# Design seminar: a nanobody against a DUF4336 domain-containing protein

Our target was a DUF4336 domain-containing protein from Alphaproteobacteria, and our binder was a nanobody. Residues are numbered straight along each chain, not by an antibody scheme.

Target sequence: MTSFIPYAPLNVPKPFGEDIWIVDGPEIRMDFGPGSFPFPTRMTVVRVDGALWIHSPIAPDEALFDAIDRLGTVAWLVAPNSIHYWYVADWQERYPGARTAAVPGLDTKAKRPFRIDAWLGDAIDGWPEPVDTILVPGTTVTEAVFFHRPSRTVLLTDLIENFEPQRARSALTRSIIRLAGVAHLRGRTPPDMRLTFWPKRSAVRAAVEGILDWDCERVVMAHGLPYDSGGAAELRRALGWAV

Starting nanobody: QVQLQESGGGLVQAGGSLRLSCAASGNTFRIVFMGWYRQAPGKERELVASIVYEGDTKYADSVKGRFTISRDNAKNTVYLQMNSLKPEDTAVYYCAALRLLGGIFLLLQGGLKWYWGQGTQVTVSS

Structure prediction before any mutation:
């Protein structure tokens, strides 16, 4: 029995824009000291000239792999922050020819080892041309943010959370979401994450200004309801604390 | 830190009523759950009634219809109205609170903490 009403169907690539799909995955439990909180999972697939770029891979599933294979050849696996890397190793096993890009430091921070072929933030040979990257540097977690130019989609991970409380099956979980300030209609950078950016605030401001300059249409994040339109306004609202 | 102060316990005849109070003080920001637990001699501590931030309540089956939990947000206080008391309700009653220490991001880093009161004795004589 799931803790959240899922964004069904799961493990199915769902069109989100031109050559971009989102895949909602099963929830995962994340430990926080003496307990855990279940999180729904999500990955994003971008296709460039038949090659697939996979952001935040979700739990392996044979039907999912079959669907991905029908979309194209997996060329890139992306670990966009030090939290959303867990399943990269499983996808490397299934797609050994794919290259993996990760945020700096993940080679020492990851609890499940995986191969890293390229560092996000550096120039990367063979990187898909229409995918732009900006690093938002943090003291606890650095997040790589991407822009897919053909669909005008910004890909976030945790930088904005937009949970729908009505999808949580327990009143306690809904209460946590609301008090954490990440409920949909007011999706935002989690207030505690925001504090971790303060020591690097000048670099964060520059990064967020670049993100806002993309003037996107769509926004996807790891948790909650994506924005399939009006993305630029939502980013300006949610990231205004940084500029 | 949150401090919880219980009051209202005591000795009562079967069929009688008591009202327990739990006043929360200190850093009460982001309390997501408050509840009453009880522990009879030789038994494990069990949930009696709870109320979450959004106002939803829960009760143990053994007290449904007899006990009511309520909250006064202005006083940071929760109450347990206990009616139709039975000898088996005899226990030490503990107030508990669960506080979100950070946000959803720090949940992954130990962001929930339990706080407990000292307990108040409820004794129901037959």
């Amino acid at each position: 029995m799931t803790s959240f009403i899922p964004y069904a169907p799961l493990n199915v690539p769902k069109p989100f824009g031109e050559d971009i799909w989102i895949v909602d995955g099963p929830e995962i439990r994340m430990d926080f000291g003496p307990g855990s909180f279940p999180f729904p999972t999500r990955m994003t697939v971008v296709r460039v000239d038949g090659a697939l770029w996979i952001h935040s891979p979700i739990a392996p599933d044979e039907a999912l792999f079959d669907a991905i294979d029908r979309l194209g050849t997996v060329a890139w696996l992306v670990a966009p922050n030090s939290i959303h890397y867990w399943y990269v190793a499983d996808w490397q096993e299934r797609y050994p020819g794919a290259r993996t890009a990760a945020v700096p430091g993940l080679d020492t921070k990851a609890k499940r080892p995986f191969r890293i072929d390229a560092w996000l933030g550096d120039a990367i040979d063979g990187w898909p041309e229409p995918v732009d990257t900006i690093l938002v540097p943090g003291t606890t977690v650095t997040e790589a943010v991407f822009f897919h130019r053909p669909s005008r989609t910004v890909l976030l991970t945790d930088l904005i959370e937009n949970f729908e409380p009505q999808r949580a099956r327990s009143a306690l979980t809904r209460s946590i979401i609301r008090l954490a300030g990440v409920a949909h209609l007011r999706g935002r950078t989690p207030p505690d994450m925001r504090l971790t950016f303060w020591p690097k605030r000048s670099a964060v401001r520059a990064a967020v200004e670049g993100i806002l300059d993309w003037d996107c249409e769509r926004v996807v994040m790891a948790h909650g309801l994506p924005y399939d339109s009006g993305g630029a306004a939502e980013l300006r609202r949610a990231l205004g604390w940084a500029v | 830190q949150v401090q919880l102060q219980e009051s209202g316990g005591g000795l009562v005849q079967a069929g009688g009523s008591l009202r327990l109070s739990c006043a929360a003080s200190g850093n009460t920001f982001r309390i997501v759950f408050m509840g009453w637990y009880r522990q009879a001699p030789g038994k494990e501590r069990e949930l009696v009634a709870s109320i979450v931030y959004e106002g939803d309540t829960k009760y143990a089956d053994s007290v449904k219809g007899r006990f009511t939990i309520s909250r006064d947000n202005a006083k940071n206080t929760v109450y347990l109205q206990m009616n139709s008391l039975k000898p088996e309700d005899t226990a030490v009653y503990y107030c508990a609170a669960l506080r979100l220490l950070g946000g959803i991001f720090l949940l992954l880093q130990g962001g929930l903490k339990w706080y407990w009161g000292q307990g108040t004795q409820v004794t129901v004589s037959s």

Everything here was computed, not measured: both the structures and the verdicts on binding came from modelled complexes.

## Step 1: V52Y

We began in CDR2 of the binder, where V52 lay against the target's A171 and L172. The substitution was V52Y, which exchanged a small aliphatic side chain for a large aromatic one with a hydroxyl group.

The variant ranked higher than the starting design, so Y52 was carried forward into the baseline. Y52 was modelled against the same two residues, A171 and L172. Next to it, the binder's Y53 gained a contact with R178, while V32 lost L172 and E54 lost its packing on S175. The likely reason is size: tyrosine can cover more of a nonpolar patch than valine can.

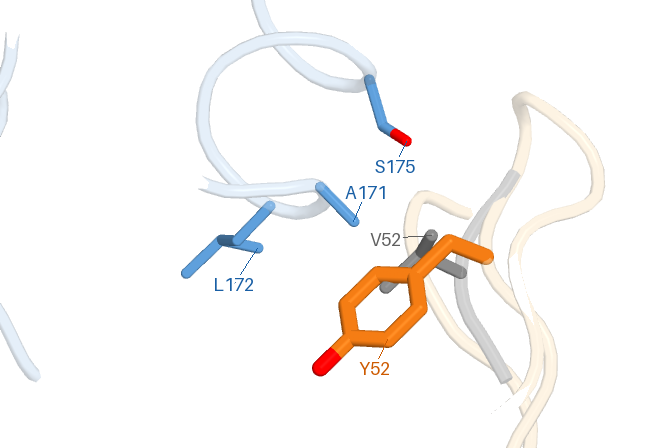
Close-up of V52Y, with the old side chain in gray, the new one in orange and the target's A171, L172 and S175 in blue. Here and below, any dashes link polar atoms that lie close in one sampled model; the text counts only contacts that most of the models share.

## Step 2: E54T/I104R

Two substitutions came together here. In CDR2, the binder's E54 formed salt bridges with the target's R174 and R178, and its backbone hydrogen-bonded to S175. In CDR3, I104 sat among F37, F39, F163, V182 and P190. E54T removed a negative charge, and I104R put a positive one into largely nonpolar surroundings.

The pair ranked lower, and the baseline stood. T54 still touched R174 and S175, but without any salt bridge. R104 found new partners, pairing with the acidic D158 and E161, yet it kept only F39 and V182 of its former nonpolar contacts. Perhaps the new charge pairs did not repay the charge and nonpolar contacts given up, though the step cannot divide the blame between the two changes.

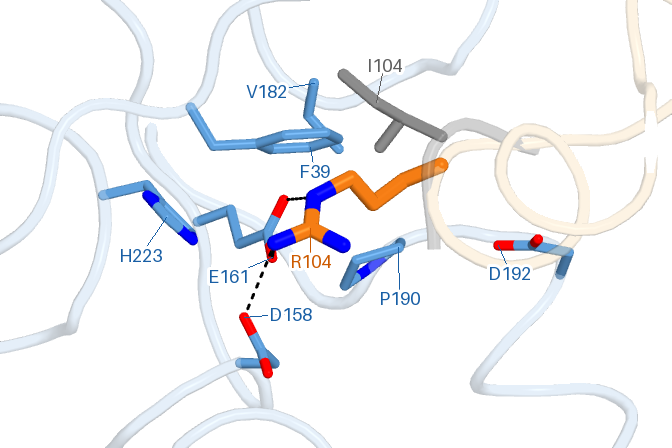
Close-up of I104R, with the target's F39, D158, E161, V182, P190 and D192 among the residues drawn.

## Step 3: L98H

L98 sits at the start of the binder's CDR3 and made only slight contact with the target's P34 and L172. L98H replaced a greasy side chain with a more polar ring that can carry charge.

This variant ranked far lower, and L98 stayed. The model offered no trustworthy placement for H98, so we have no new contacts to read. Histidine's polarity may suit this position poorly, but L98's light touch on the target does not explain so large a drop.

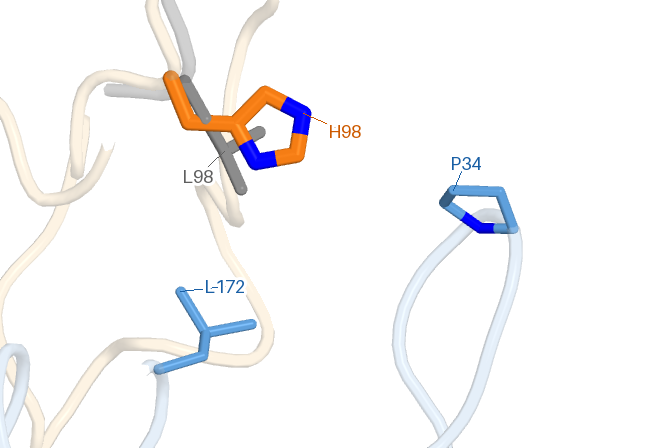
Close-up of L98H, with the target's P34 and L172.

## Step 4: V32Y

In CDR1, the binder's V32 packed against the target's I176 and L179. The substitution V32Y brought in a much bulkier aromatic side chain, the same exchange that was tried at position 52.

It ranked far lower, so the baseline kept V32. Again the predicted pose was too uncertain to say where the new side chain went. One plausible inference is that tyrosine was simply too large for the space valine had occupied. The same exchange had opposite results at positions 32 and 52, which is a useful warning against treating "more aromatic" as a general rule.

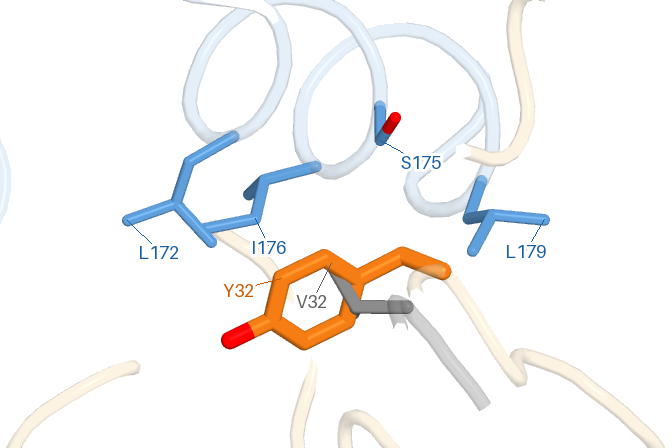
Close-up of V32Y, with the target's L172, S175, I176 and L179.

## Step 5: Y53W/G110I/G111P

Three substitutions were combined. The binder's Y53, in CDR2, touched the target's S175, R178 and L179. In CDR3, G110 made a marginal contact with G33, and G111 had no lasting contact. Y53W enlarged the aromatic group, while G110I and G111P replaced two flexible glycines with bulkier residues.

The triple variant ranked lower and was set aside. W53 kept R178 and L179 but lost S175. I110 gained F37, and P111 only grazed F32. Elsewhere in CDR3, G103 lost its backbone hydrogen bond to D192, and I104 lost V182 and P190. Replacing both glycines may have disturbed the loop, but with three changes at once that remains a guess.

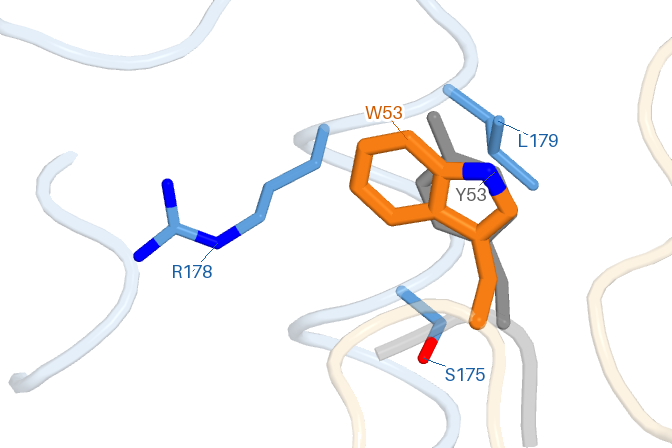
Close-up of Y53W, with the target's S175, R178 and L179.

## Step 6: Q109G

Q109, in the binder's CDR3, had no lasting contact with the target. Q109G removed its side chain altogether.

The variant ranked higher, and G109 joined Y52 in the baseline. No new contact accounts for this. G109 touched nothing either, and two nearby contacts disappeared: I104 with P190, and L108 with M30. Glycine gives a backbone more freedom, which may have let the loop settle differently, but the contacts themselves do not explain the gain.

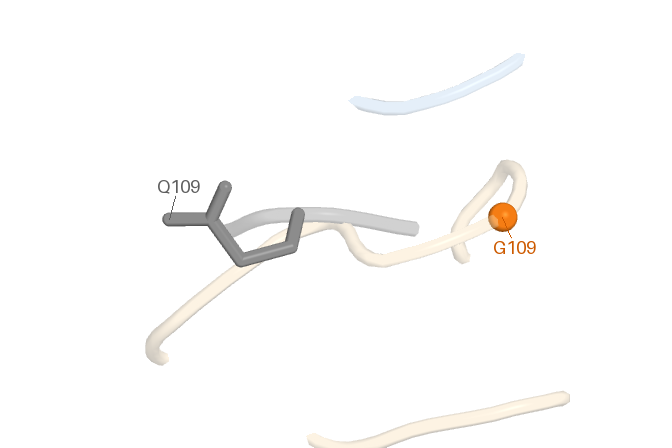
Close-up of Q109G, with the old binder laid onto the new pose and no target residue close enough to be drawn.

## Step 7: R30N/Y52V

This pair joined CDR1 to CDR2. The side chain of the binder's R30 hydrogen-bonded to the backbone of the target's L179, and Y52 packed on A171 and L172. R30N shortened the first side chain and removed its charge; Y52V restored the original valine at 52.

The pair ranked lower, so R30 and Y52 remained. N30 still packed on L179 but without the hydrogen bond, and V52 touched the same two residues as tyrosine had. V32 regained L172, while Y53 exchanged R178 for S175. The smaller side chain at 52 probably contributed, in keeping with the first step, but the change at 30 could have mattered too.

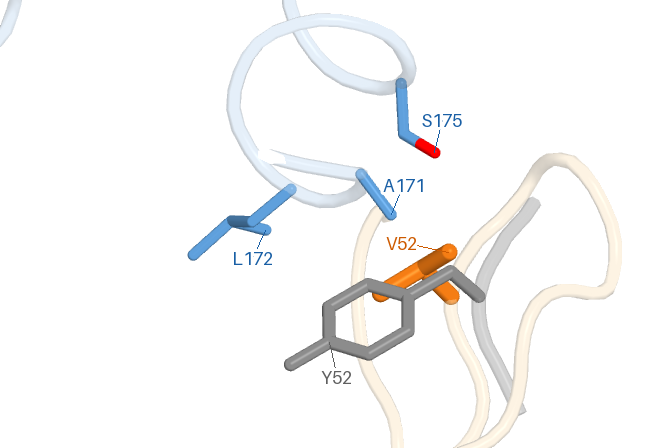
Close-up of Y52V, with the target's A171, L172 and S175.

## Step 8: L100W

In CDR3, the binder's L100 packed on the target's L179 and A180. L100W introduced the largest aromatic side chain at that spot.

On this baseline it ranked lower, and leucine was retained. W100 kept both old contacts and added I176, but its neighbors shifted. V32 exchanged I176 for L172 and S175, Y53 gained a backbone hydrogen bond to S175, and E54 lost its salt bridge with R178. That lost charge pair may have outweighed the extra nonpolar contact.

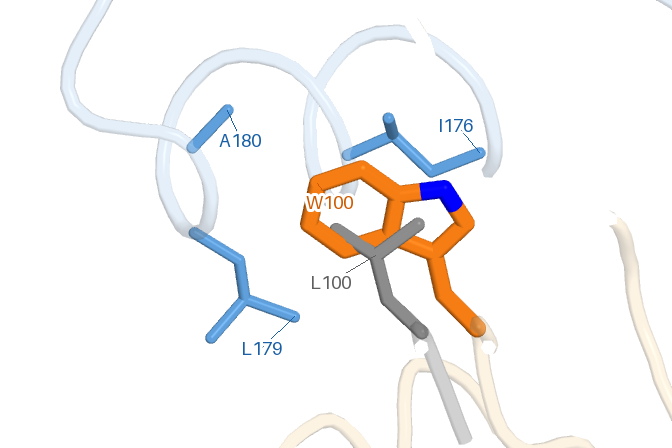
Close-up of L100W, with the target's I176, L179 and A180.

## Step 9: I104M

We returned to the binder's I104, which now packed on the target's F37, F163, A180 and V182. I104M kept the side chain nonpolar but made it longer and unbranched.

The variant ranked level with the baseline, which was left unchanged. M104 held all four contacts and added F39, while V32 gained S175. Both side chains are nonpolar and similar in size, which probably explains why so little changed.

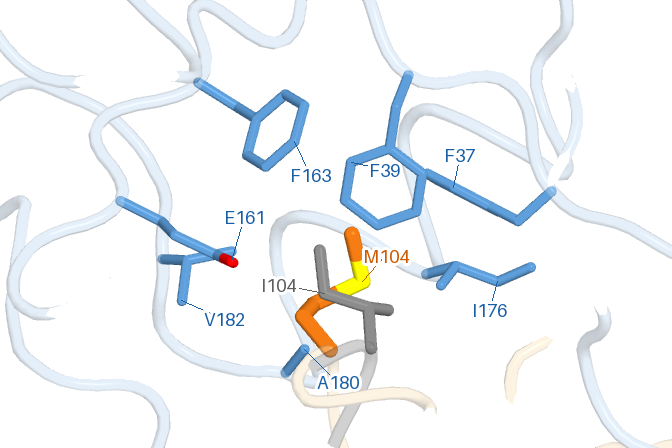
Close-up of I104M, with the target's F37, F39, E161, F163, I176, A180 and V182.

## Step 10: Y52R/I104L/L107M

Three positions changed together. The binder's Y52 packed on the target's A171 and L172; I104 packed on F37, F163, A180 and V182; and L107 lightly touched D31, F32 and G33. I104L and L107M were conservative, nonpolar exchanges, whereas Y52R replaced an aromatic ring with a positive charge.

The combination ranked far lower and was not adopted. None of the three new side chains received a dependable predicted position. Placing a charge against A171 and L172 is the most obvious liability, but this step does not isolate it.

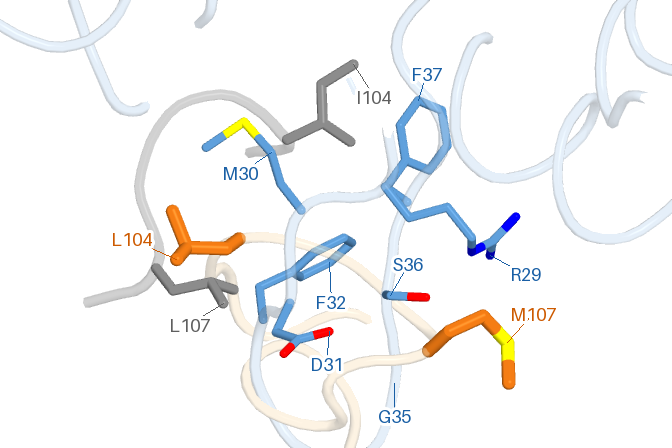
Close-up of I104L and L107M, with the variant laid onto the earlier design's pose and the target's M30, D31, F32, G35, S36 and F37 among the residues drawn.

## Step 11: G111A

G111, late in the binder's CDR3, brushed the target's F32 and G33. G111A added a single methyl group.

Small as it was, the substitution ranked lower, and glycine stayed. A111 had no lasting contact with the target. Meanwhile I104 gained P190 and L107 gained F37, so the contacts do not explain the decline.

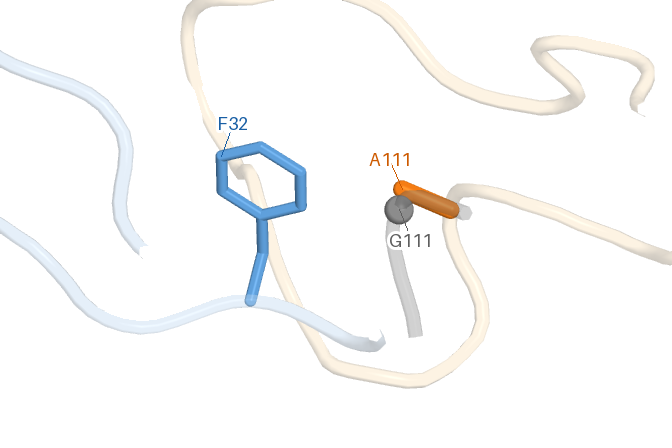
Close-up of G111A, with the target's F32.

## Step 12: L108R

On the current baseline, the binder's L108 in CDR3 had no lasting contact with the target. L108R exchanged a nonpolar side chain for a long, positively charged one.

The result was a draw, and L108 remained. R108 did not make a lasting contact either, which fits the lack of any clear effect.

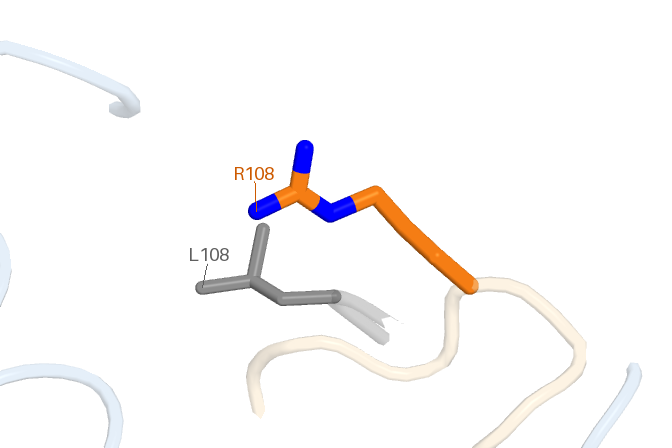
Close-up of L108R, with the old binder laid onto the new pose and no target residue close enough to be drawn.

## Step 13: Y53V/G110D/G111L

Here the binder's Y53 packed on the target's R178 and L179, G110 shared a backbone-to-backbone hydrogen bond with G33, and G111 brushed F32 and G33. Y53V removed an aromatic ring, G110D added a negative charge, and G111L added nonpolar bulk.

Together they ranked about even with the baseline, which did not change. V53 touched S175 and L179, D110 lost the bond to G33, and L111 slightly touched S36 and F37. E54 also lost its salt bridge with R174. Gains and losses may have offset one another, but the contacts do not show how.

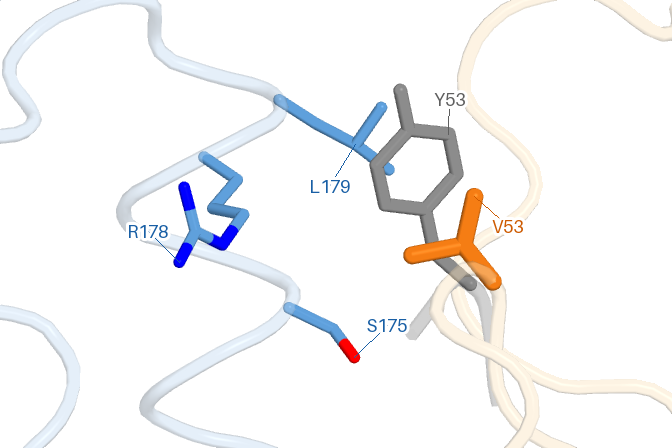
Close-up of Y53V, with the target's S175, R178 and L179.

## Step 14: L100W/I104F/L108R

Two earlier substitutions reappeared beside a new one. The binder's L100 packed on the target's L179 and A180, I104 on F37, F163, A180 and V182, and L108 on nothing lasting. L100W and I104F both brought larger aromatic side chains, and L108R brought a positive charge.

The trio ranked higher, and W100, F104 and R108 all entered the baseline. W100 again added I176, and E54 again lost its salt bridge with R178. F104 kept its old contacts and added F39, E161, I176, I177 and P190, along with a backbone hydrogen bond to D192. R108 now packed on M30, F32 and F39, and its backbone bonded to that of F37. The broad nonpolar contact around F104 is a reasonable explanation, but the gain belongs to the combination.

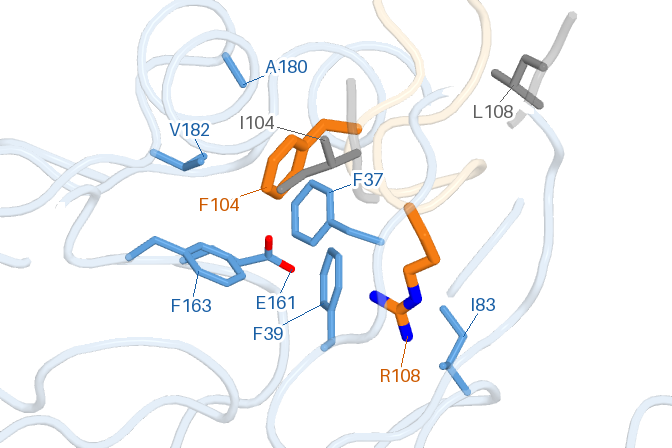
Close-up of I104F and L108R, with the target's F37, F39, I83, E161, F163, A180 and V182.

## Step 15: D56T/L101G

In CDR2, the binder's D56 packed on the target's A171 and formed a salt bridge with R174. In CDR3, L101 had no lasting contact. D56T replaced a charged side chain with a neutral polar one, and L101G removed a nonpolar side chain.

This pair ranked higher, and T56 and G101 were carried forward. T56 kept A171 and replaced the salt bridge with a hydrogen bond to R174. G101 touched nothing, while L112 gained L172. Threonine's ability to hydrogen-bond may have softened the loss of charge, but the contacts do not show which substitution helped.

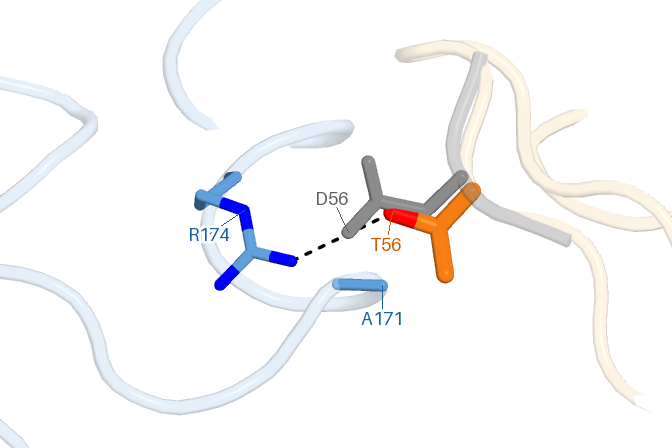
Close-up of D56T, with the target's A171 and R174.

## The best design, and what this target wants

The design from step 15 was the overall best, and it ranked far higher than the starting nanobody. It carried V52Y, D56T, L100W, L101G, I104F, L108R and Q109G.

Final nanobody: QVQLQESGGGLVQAGGSLRLSCAASGNTFRIVFMGWYRQAPGKERELVASIYYEGTTKYADSVKGRFTISRDNAKNTVYLQMNSLKPEDTAVYYCAALRWGGGFFLLRGGGLKWYWGQGTQVTVSS

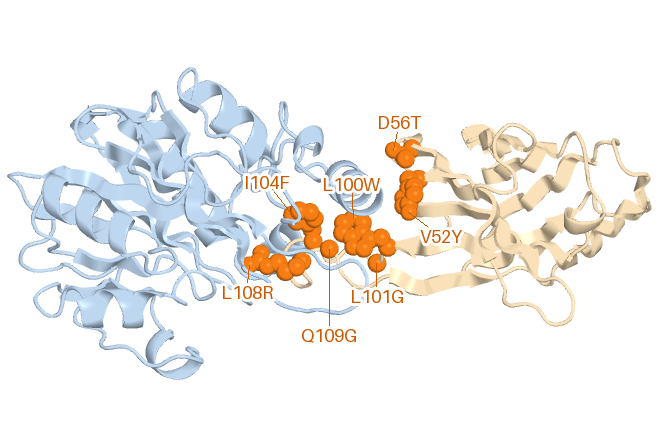
The whole final complex, with the target in pale blue, the binder in pale orange and the side chains that differ from the start shown as orange spheres.

The predictions favored a nonpolar core in CDR3. Position 104 faced F37, F39, F163, A180 and V182, and it wanted a nonpolar side chain. Isoleucine and methionine ranked alike, and phenylalanine belonged to a successful trio. Arginine there found acidic partners but came in a pair that ranked lower. Tryptophan at 100 depended on its setting: it ranked lower alone and higher beside F104 and R108. R108 likewise made no difference until it appeared in that trio.

In CDR2, position 52 favored tyrosine over valine against A171 and L172; arginine appeared there only in a trio that ranked far lower. Keeping E54 near R174 and R178 looks sensible, since its one replacement, made alongside I104R, ranked lower. At 56, a neutral hydrogen-bonding residue was acceptable, at least together with L101G. Position 53 remains unsettled, because it was only ever changed in company.

Some positions called for restraint. V32 should stay small and L98 nonpolar, as the single replacement tried at each ranked far lower. Glycine was favored at 109, and at 111 it outranked alanine, although neither result is explained by contacts. For a next design, the predictions favor filling the nonpolar surface around 104, keeping a negative charge facing the arginines, and avoiding bulk at 32.